Researcher: The target is an HTH cro/C1-type domain-containing protein, with this sequence: MSPAENDDEFTGIHCRLDELLAERGMTLTELSGLVGVSIVNLSVLKNDRARAIRYSTLRAICDALGCEVGELLVLAPR

The starting binder is an antibody Fv: VH: QVQLVQSGGEVKKPGASVKVSCKASGYTFESYRISWVRQAPGQGLEWMGWISSNGIIKKYAQKVQGRVSMTIDTHTSTANMELRSLRSDDTAVYYCAKLNLGGGSSSKGYGLDVWGQGTTVTVSS VL: DVVMTQSPLSLPVTLGQPASISCRSSQSLLFLGRYDLLSWFQQRPGQSPRRLIYKASNRDSGVPDRFSGSGSGTDFTLKISRVEAEDVGVYYCMQDKRIALTFGGGTKVEIK

Folding the sequences together gives this model.
């Protein structure tokens, strides 16, 4: 996918961050403190507005939540 | 297959600190945590905290928050747990144990699948 | 924190007879609607704990098939179909669904 095209459109990748936070009993603020990512940037991810994510950030989130990448990011229904 | 080998037992006075090491040997591609669990004489198991295998993400149990530090030396694959301001009720066997992250259908992850041999820490005046 | 309640605390059994240990959690341990994050451990006298069961019902490598785990949600059971002398020890359940790990209080299995 070209980064310059369709930046405003839904990517078809859904982030289950809200569900994982609830399952683990963790708040967004707690996650922010654990992984060193701003609440704003986590909110972008949570609301399916991210267009990219650094692998180091992805790993840190998965380590903090105790999940695999595929449990955090899934293909959305068409 | 991962093995965890811990440092030897220690006798400490109240107010001192202790550092218990846990060397991981063997190889795994999977991400994991090292959890620290202690067991006072004749008592059950009490979780103290965990640290991710790269040393970056950590969580401590509330009971020991402020007195415990956990680190990973990635060059030697050694986890360290330091407990400060020791009290007599910190007398216990201290275990490190491996928790795999992730939960694919074929994964043997989650749970504490490998345990160290334990390190006895005795705190007495 | 999730409270893990084991019963009985002490379980004297006759060699060759079955044993059953109950573990109840204060919250559902079902994770992402897929599997229960409940493990069973055996601690023989003078030894470190050993995992027997993971994800409620999966037997770990090298664990004899007389050990089985069952249950879901908040109610879990460890069964030993025919108790052997080497099964003496304390058995613990543990949850790792929440970030803070918690253990049951333990069940001491002994031969009467």
């Amino acid at each position: 996918m070209s980064p310059a095209e369709n930046d405003d459109e839904f990517t078809g990748i859904h982030c289950r961050l809200d569900e994982l936070l609830a399952e683990r009993g963790m708040t967004l603020t707690e996650l922010s403190g654990l992984v060193g990512v701003s609440i704003v940037n986590l909110s972008v991810l949570k609301n399916d507005r991210a267009r990219a994510i650094r692998y180091s950030t992805l790993r840190a989130i998965c380590d903090a939540l105790g999940c695999e990448v595929g449990e955090l990011l899934v293909l959305a229904p068409r | 297959q991962v093995q965890l080998v811990q440092s030897g037992g220690e006798v400490k006075k109240p107010g001192a600190s202790v550092k218990v090491s846990c060397k991981a040997s063997g190889y795994t591609f999977e991400s994991y945590r090292i959890s620290w669990v202690r067991q006072a004489p004749g008592q059950g198991l009490e979780w103290m905290g965990w640290i991710s295998s790269n040393g970056i993400i950590k969580k401590y149990a509330q009971k020991v928050q402020g007195r415990v530090s956990m680190t990973i030396d990635t060059h030697t694959s050694t986890a360290n747990m330091e407990l400060r301001s020791l009290r007599s009720d910190d007398t216990a066997v201290y275990y490190c144990a491996k928790l795999n992250l992730g939960g694919g259908s074929s994964s043997k992850g989650y749970g504490l699948d490998v345990w160290g041999q334990g390190t006895t820490v005795t705190v007495s005046s | 924190d999730v409270v893990m309640t084991q019963s009985p605390l002490s379980l004297p059994v006759t060699l060759g007879q079955p044993a059953s240990i109950s573990c109840r959690s204060s919250q559902s341990l079902l994770f992402l609607g897929r599997y229960d994050l409940l493990s069973w451990f055996q601690q023989r006298p003078g030894q470190s704990p050993r995992r027997l069961i993971y994800k409620a019902s999966n037997r770990d490598s090298g664990v004899p098939d007389r050990f089985s785990g069952s249950g879901s949600g908040t109610d879990f059971t460890l069964k030993i179909s025919r108790v052997e002398a080497e099964d003496v020890g304390v058995y613990y359940c543990m949850q790792d669904k929440r970030i803070a790990l918690t253990f049951g209080g333990g069940t001491k299995v002994e031969i009467k």

Where do the two meet?

Modeller: Every structure and binding outcome here comes from prediction rather than measurement. Numbering runs sequentially along each chain, with no antibody scheme. Binder residues are marked heavy or light, and unmarked ones are the target's.

The heavy chain covers the target's helix bearing Arg59, Asp63 and Ala64, plus the following loop with Gly66 and Glu68. Heavy Arg33 hydrogen-bonds to the backbone of Asp63 and Ala64, and heavy Tyr110 to that of Gly66. The light chain's CDR-L1 and CDR-L3 loops gather around Leu20, Glu23 and Arg24 on another helix. This design is our first baseline.

Researcher: If we make heavy I57F and G104A with light D36A and R98K, do we lose affinity?

Modeller: Yes, predicted affinity falls. Heavy Ile57 in CDR-H2 rests against Val35, Asp63 and Ala64, whereas phenylalanine lies against Glu30 and Leu34. Heavy Ala104 lacks the glycine's backbone hydrogen bond to Glu68, and light Lys98 loses touch with Gly25. Light position 36 makes no steady contact either way. Heavy Ser31 also loses its bonds to Arg59 and Asp63, suggesting a looser hold on that helix.

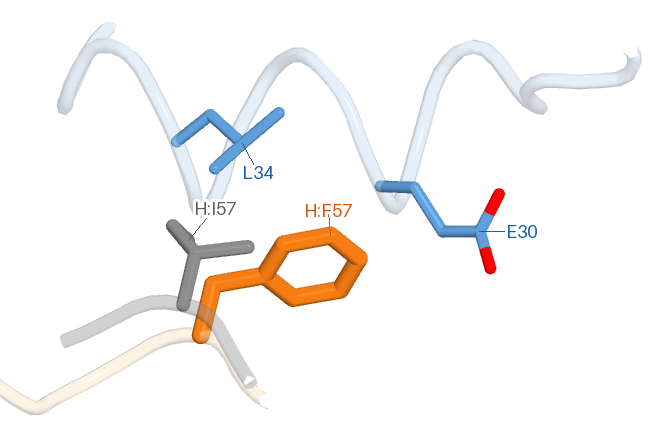
Heavy I57F near target Glu30 and Leu34, with the old binder overlaid on the new pose, the old side chain gray, the new orange and target residues blue. These views use one predicted model apiece and draw its polar contacts as dashes; some don't hold up in repeat predictions, and the text doesn't count them.

Researcher: Is binding preserved in the variant with heavy G103K and light L30G?

Modeller: No, it's predicted to be reduced. Heavy Gly103 in CDR-H3 hydrogen-bonds to Glu68 through its backbone. Lysine gives that up and brings a positive charge near Arg59, where repulsion is plausible. Light position 30 only grazes Glu23 with either residue.

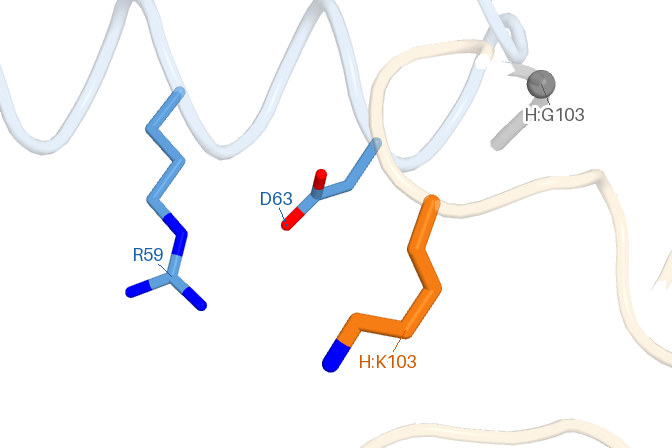
Heavy G103K with target Arg59 and Asp63, the old binder overlaid on the new pose.

Researcher: Does binding rise after light F31Y and L37G?

Modeller: No, it falls in the prediction. Light Phe31 nestles against Leu20, Glu23 and Arg24. Tyrosine's hydroxyl finds the Leu65 backbone, but the Leu20 contact goes, as does light Leu37's faint touch on Arg24. The binder shifts toward Glu30 and Leu34, and heavy Ser31 and Arg33 lose their bonds to Asp63. The new contacts apparently don't compensate.

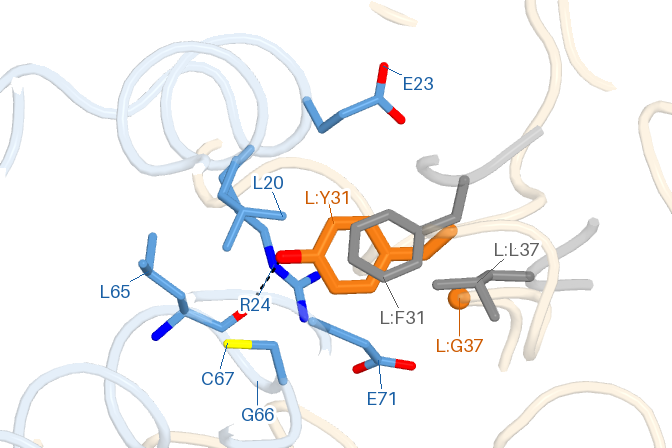
Light F31Y and L37G, with target residues including Leu20, Arg24 and Leu65.

Researcher: Suppose heavy S53D, L101I, S106R and G109R are introduced. What happens to binding?

Modeller: It is predicted to improve, and this variant becomes the baseline. Heavy Ser53 hardly reaches Arg59, but aspartate forms a salt bridge with it, despite lying near the like-charged Asp63. Heavy Arg109 bridges to Glu68 and Glu71, where glycine offered nothing. Heavy Ile101 touches Gly66 and Cys67 instead of Asp63 and Gly66, while heavy Arg106 has no steady partner in this pose. Matching charges probably helps, though no swap is tested alone.

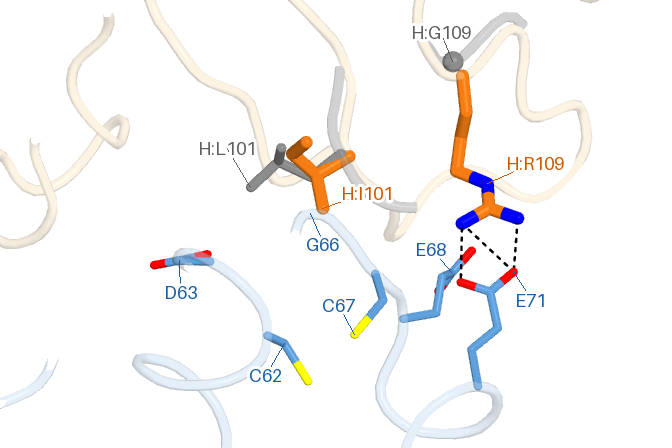
Heavy L101I and G109R, with target residues including Gly66, Cys67, Glu68 and Glu71.

Researcher: Is complex formation favoured or disfavoured by heavy D53N, I57F and R109G with light R34D?

Modeller: Disfavoured, according to the prediction. Salt bridges vanish from heavy 53 to Arg59, from heavy 109 to Glu68 and Glu71, and from light 34 to Glu71. Heavy Phe57 keeps isoleucine's contacts and adds Leu34, but that seems a poor return for the lost charge pairs.

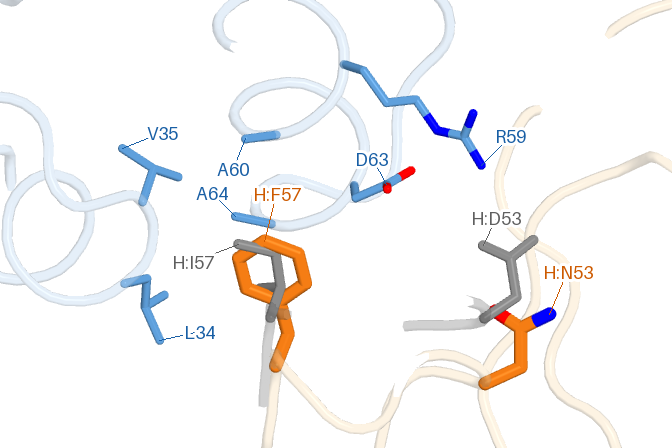
Heavy I57F and D53N, with target residues including Leu34, Arg59 and Asp63.

Researcher: Are heavy G103N and light F31I likely to hurt the interaction?

Modeller: Yes, they are predicted to hurt it badly. The variant has no reliable placement on the target, so its contacts can't explain the result. In the baseline, heavy Gly103 only brushes Glu68, while light Phe31 covers Leu20, Glu23 and Arg24. Losing either glycine's flexibility or the broad ring could matter.

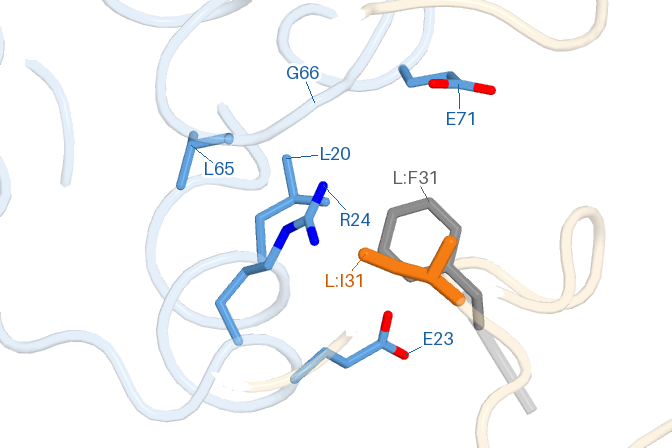
Light F31I, with target residues including Leu20, Glu23 and Arg24.

Researcher: If we make heavy I57E, I101L and R109G with light F31Y, does affinity drop?

Modeller: Yes, predicted affinity drops sharply. Heavy Glu57 leaves Ala60, Asp63 and Ala64 for Glu30, Gly33 and Leu34; an acid probably sits poorly beside Asp63. Heavy Leu101 makes only glancing contacts, and heavy Gly109 forfeits the salt bridges. Light Tyr31 keeps the ring's contacts and bonds to the Leu65 backbone, but the binder moves and heavy Arg33 loses both backbone bonds.

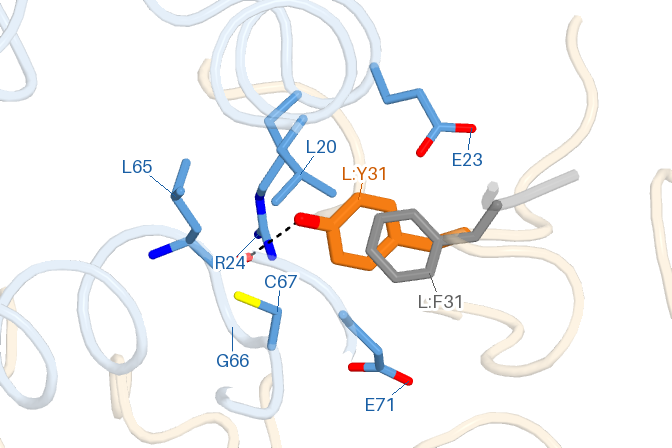
Light F31Y, with target residues including Leu20, Glu23, Arg24 and Leu65.

Researcher: Does binding survive heavy D53E and G103M with light K97E and R98F?

Modeller: No, predicted binding is greatly reduced, and the pose is too uncertain to read. In the baseline, light Lys97 lies against Glu23, and light Arg98 bonds to the backbone of Ala22 and Glu23. Removing both positive charges and adding an acid there could be costly, but the heavy swaps may contribute too.

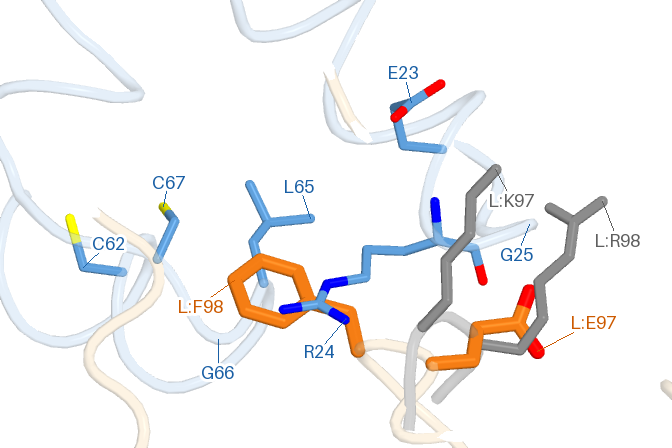
Light R98F and K97E near target Glu23, Arg24 and Gly25, the variant overlaid on the earlier design's pose.

Researcher: Does binding go up after heavy I101F and light F31S?

Modeller: No, it is predicted to fall steeply. Heavy Phe101 adds Asp63 to its Gly66 and Cys67 contacts. Light Ser31 hydrogen-bonds to Glu23 but no longer covers Leu20 and Arg24, and light Asp96 and Arg98 each lose a bond nearby. A small polar group seems a poor substitute for the ring, though the bulk at heavy 101 isn't cleared.

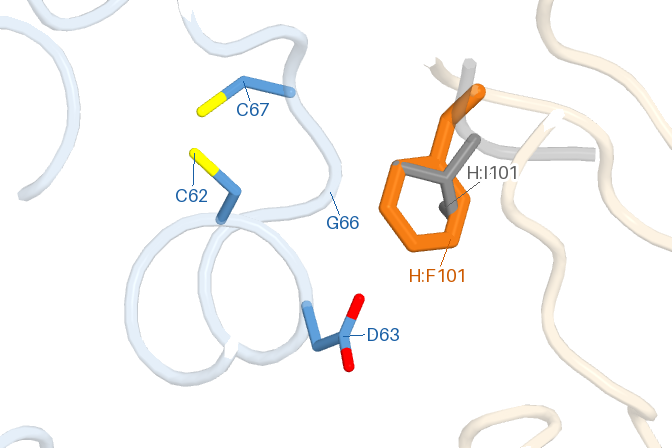
Heavy I101F with target Cys62, Asp63, Gly66 and Cys67.

Researcher: Suppose we introduce heavy I101Q and light L32M. How does binding respond?

Modeller: It would probably weaken, on the prediction. Heavy Gln101 keeps Gly66 but loses Cys67, and heavy Arg109 lets go of Glu68. Light Met32 retains leucine's backbone bond to Glu23, reaching Arg16 while leaving Glu71. A polar side chain at heavy 101 may seat CDR-H3 less well.

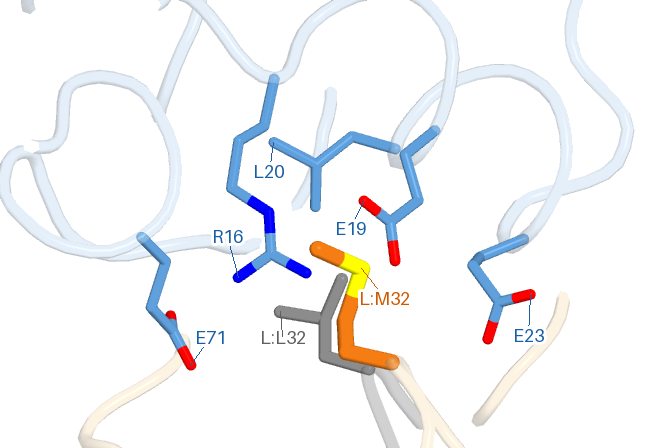
Light L32M, with target residues including Arg16, Glu19, Leu20 and Glu23.

Researcher: Do heavy Y110F and light L32F, L37Y and R98V favour or disfavour the complex?

Modeller: They strongly disfavour it in the prediction. Heavy Phe110 touches Arg24 and Gly66 but has no hydroxyl for the Gly66 backbone. Light Val98 likewise cannot make arginine's bonds to Ala22 and Glu23. Light Phe32 holds much of leucine's footprint, light Tyr37 finds no steady partner, and light Phe31 slips off Leu20. Nonpolar contact apparently can't replace those hydrogen bonds.

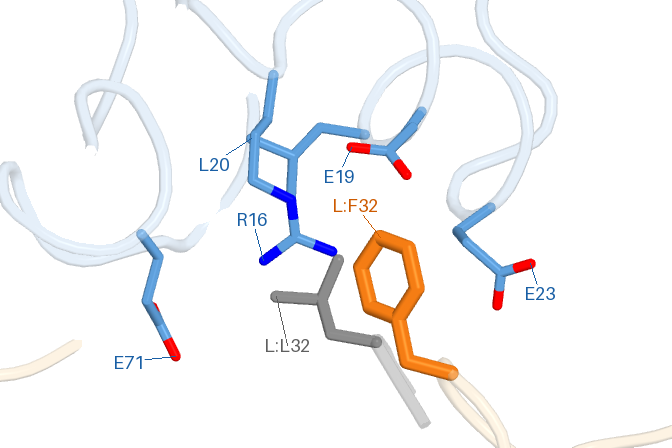
Light L32F, with target residues including Arg16, Glu19, Leu20 and Glu23.

Researcher: Would heavy S31Y and I57V harm the interaction?

Modeller: No, they are predicted to help, and this variant is the new baseline. Heavy Tyr31 in CDR-H1 trades serine's hydrogen bond to Asp63 for packing against Arg59, and aromatic rings often pair well with arginine. The smaller heavy Val57 gives up Val35 but keeps Ala60, Asp63 and Ala64. Heavy Lys59 now touches Leu34, and heavy Asp53 no longer crowds Asp63's charge. Either swap could be responsible.

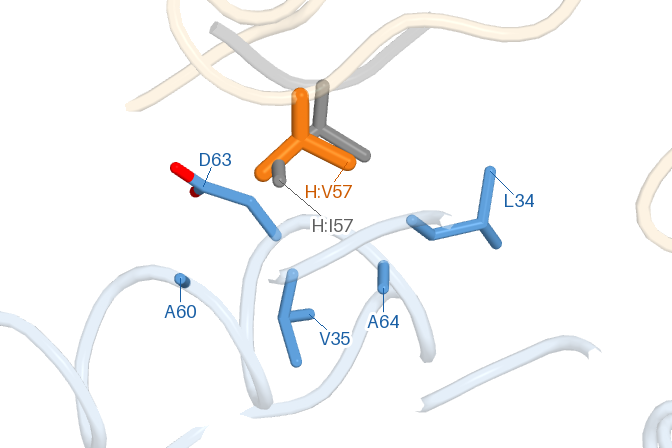
Heavy I57V, with target residues including Val35, Ala60, Asp63 and Ala64.

Researcher: If we make heavy Y31P and V57R, do we lose affinity?

Modeller: Yes, computed affinity declines. Heavy Pro31 scarcely meets Arg59, where tyrosine lay against it. Heavy Arg57 gains a salt bridge to Asp63, but heavy Ser52 loses that residue and heavy Lys59 loses Leu34. The new charge pair seems not to repay the lost packing.

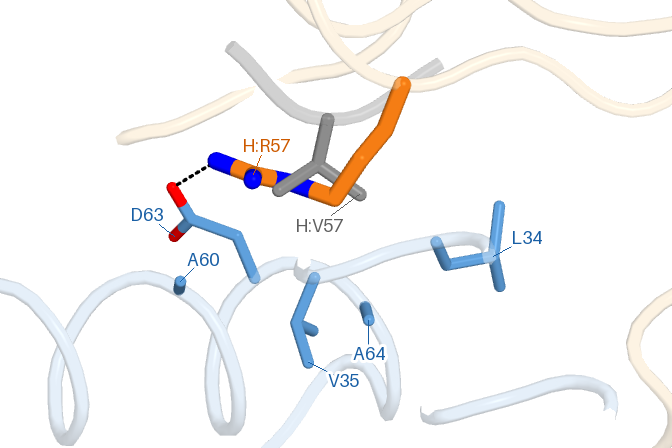
Heavy V57R, with target residues including Leu34, Ala60, Asp63 and Ala64.

Researcher: Is binding preserved with heavy L99R and light R98K?

Modeller: No, the prediction has it reduced. Heavy Leu99 has no steady contact, and arginine there brings a like charge close to Arg24. Light Lys98 keeps the Glu23 backbone bond but loses Ala22 and Gly25, perhaps because lysine offers less reach and fewer donors. Heavy Tyr110 also loses its Gly66 bond.

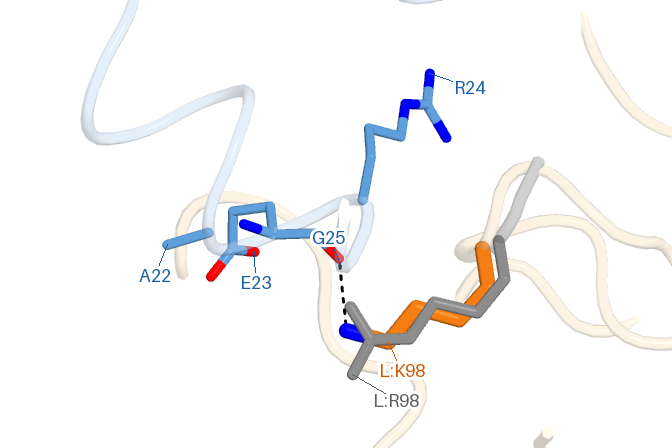
Light R98K with target Ala22, Glu23, Arg24 and Gly25.

Researcher: Does binding rise after heavy D53N, V57F, I101L and R106A?

Modeller: No, predicted binding falls a long way. Heavy Asn53 loses the Arg59 salt bridge, and heavy Ala106 loses the one that arginine makes with Glu71 in this baseline. Heavy Phe57 abandons Ala60, Asp63 and Ala64 for Leu34 and Val35, and heavy Leu101 keeps only Gly66. These losses probably add up.

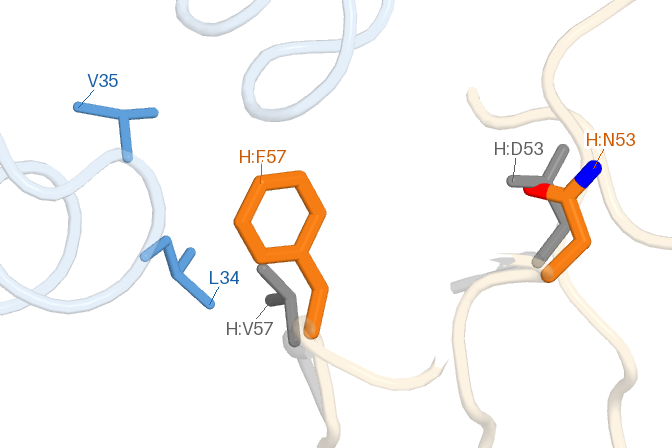
Heavy V57F and D53N with target Leu34 and Val35, the old binder overlaid on the new pose.

Researcher: Suppose heavy S52R, I56F and Y110V go in with light L30P. What happens?

Modeller: Binding is expected to weaken greatly. Heavy Ser52 sits against Asp63; arginine bridges to it but also approaches the positive Arg59. Heavy Asp53 loses its salt bridge and heavy Val57 loses Ala60 and Asp63, which suggests crowding. Heavy Val110 drops the Gly66 bond. Heavy 56 and light 30 make little contact before or after.

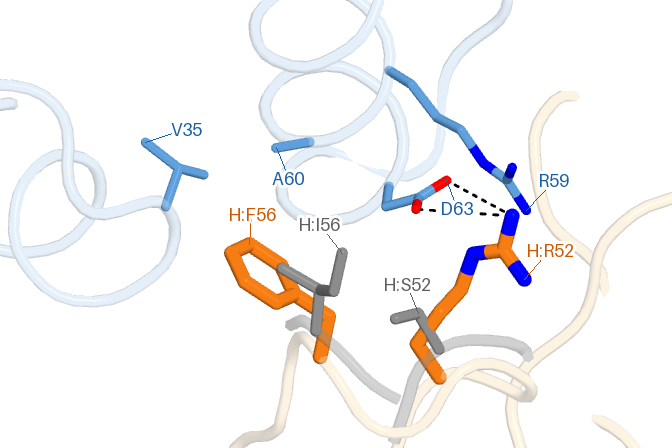
Heavy S52R and I56F with target Val35, Arg59, Ala60 and Asp63.

Researcher: Is complex formation favoured or disfavoured by heavy R33Y and S52D?

Modeller: It is predicted to be heavily disfavoured. Heavy Tyr33 lacks arginine's bonds to the Asp63 and Ala64 backbone, and heavy Asp52 leaves Asp63, possibly repelled. Both end up against Leu34 as the binder slides, and heavy Tyr31 and Asp53 lose Arg59.

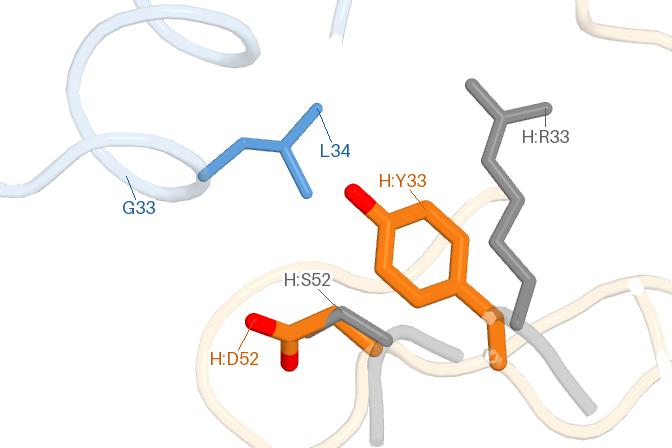
Heavy R33Y and S52D with target Gly33 and Leu34, the old binder overlaid on the new pose.

Researcher: Which design comes out best overall?

Modeller: The one carrying heavy S31Y, S53D, I57V, L101I, S106R and G109R, with the light chain unchanged. Its predicted binding is far better than the start's, and its modelled interface is confident. Its sequence is: VH: QVQLVQSGGEVKKPGASVKVSCKASGYTFEYYRISWVRQAPGQGLEWMGWISDNGIVKKYAQKVQGRVSMTIDTHTSTANMELRSLRSDDTAVYYCAKLNIGGGSRSKRYGLDVWGQGTTVTVSS VL: DVVMTQSPLSLPVTLGQPASISCRSSQSLLFLGRYDLLSWFQQRPGQSPRRLIYKASNRDSGVPDRFSGSGSGTDFTLKISRVEAEDVGVYYCMQDKRIALTFGGGTKVEIK

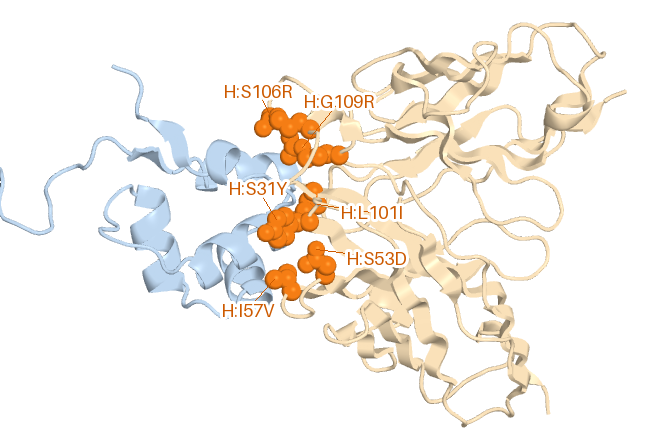
The whole final complex, with the target pale blue, the binder pale orange and side chains that differ from the start as orange spheres.

Researcher: What does this target want from a binder?

Modeller: Swaps always come in groups, so individual preferences are inferences. The predictions favour well-placed opposite charges: heavy Asp53 for Arg59, heavy Arg106 and Arg109 for Glu71, and heavy Lys59 for Glu30. They also favour side chains that hydrogen-bond to the target's backbone: heavy Arg33 at Asp63 and Ala64, heavy Tyr110 at Gly66, and light Arg98 at Ala22 and Glu23.

For packing, they favour aromatic rings at heavy Tyr31 against Arg59 and at light Phe31 against Leu20, Glu23 and Arg24, with light Leu32 and Lys97 alongside. Around Asp63 they favour compact residues, namely heavy Ser52, Val57 and Ile101, with glycine kept at heavy 103.

The predictions argue against bulky or charged replacements at heavy 52 and 57, new positive charges beside Arg24 or Arg59, and trading backbone hydrogen bonds for nonpolar contact. Extra contact around Leu34 is no bargain when it costs the hold on the helix from Arg59 to Ala64.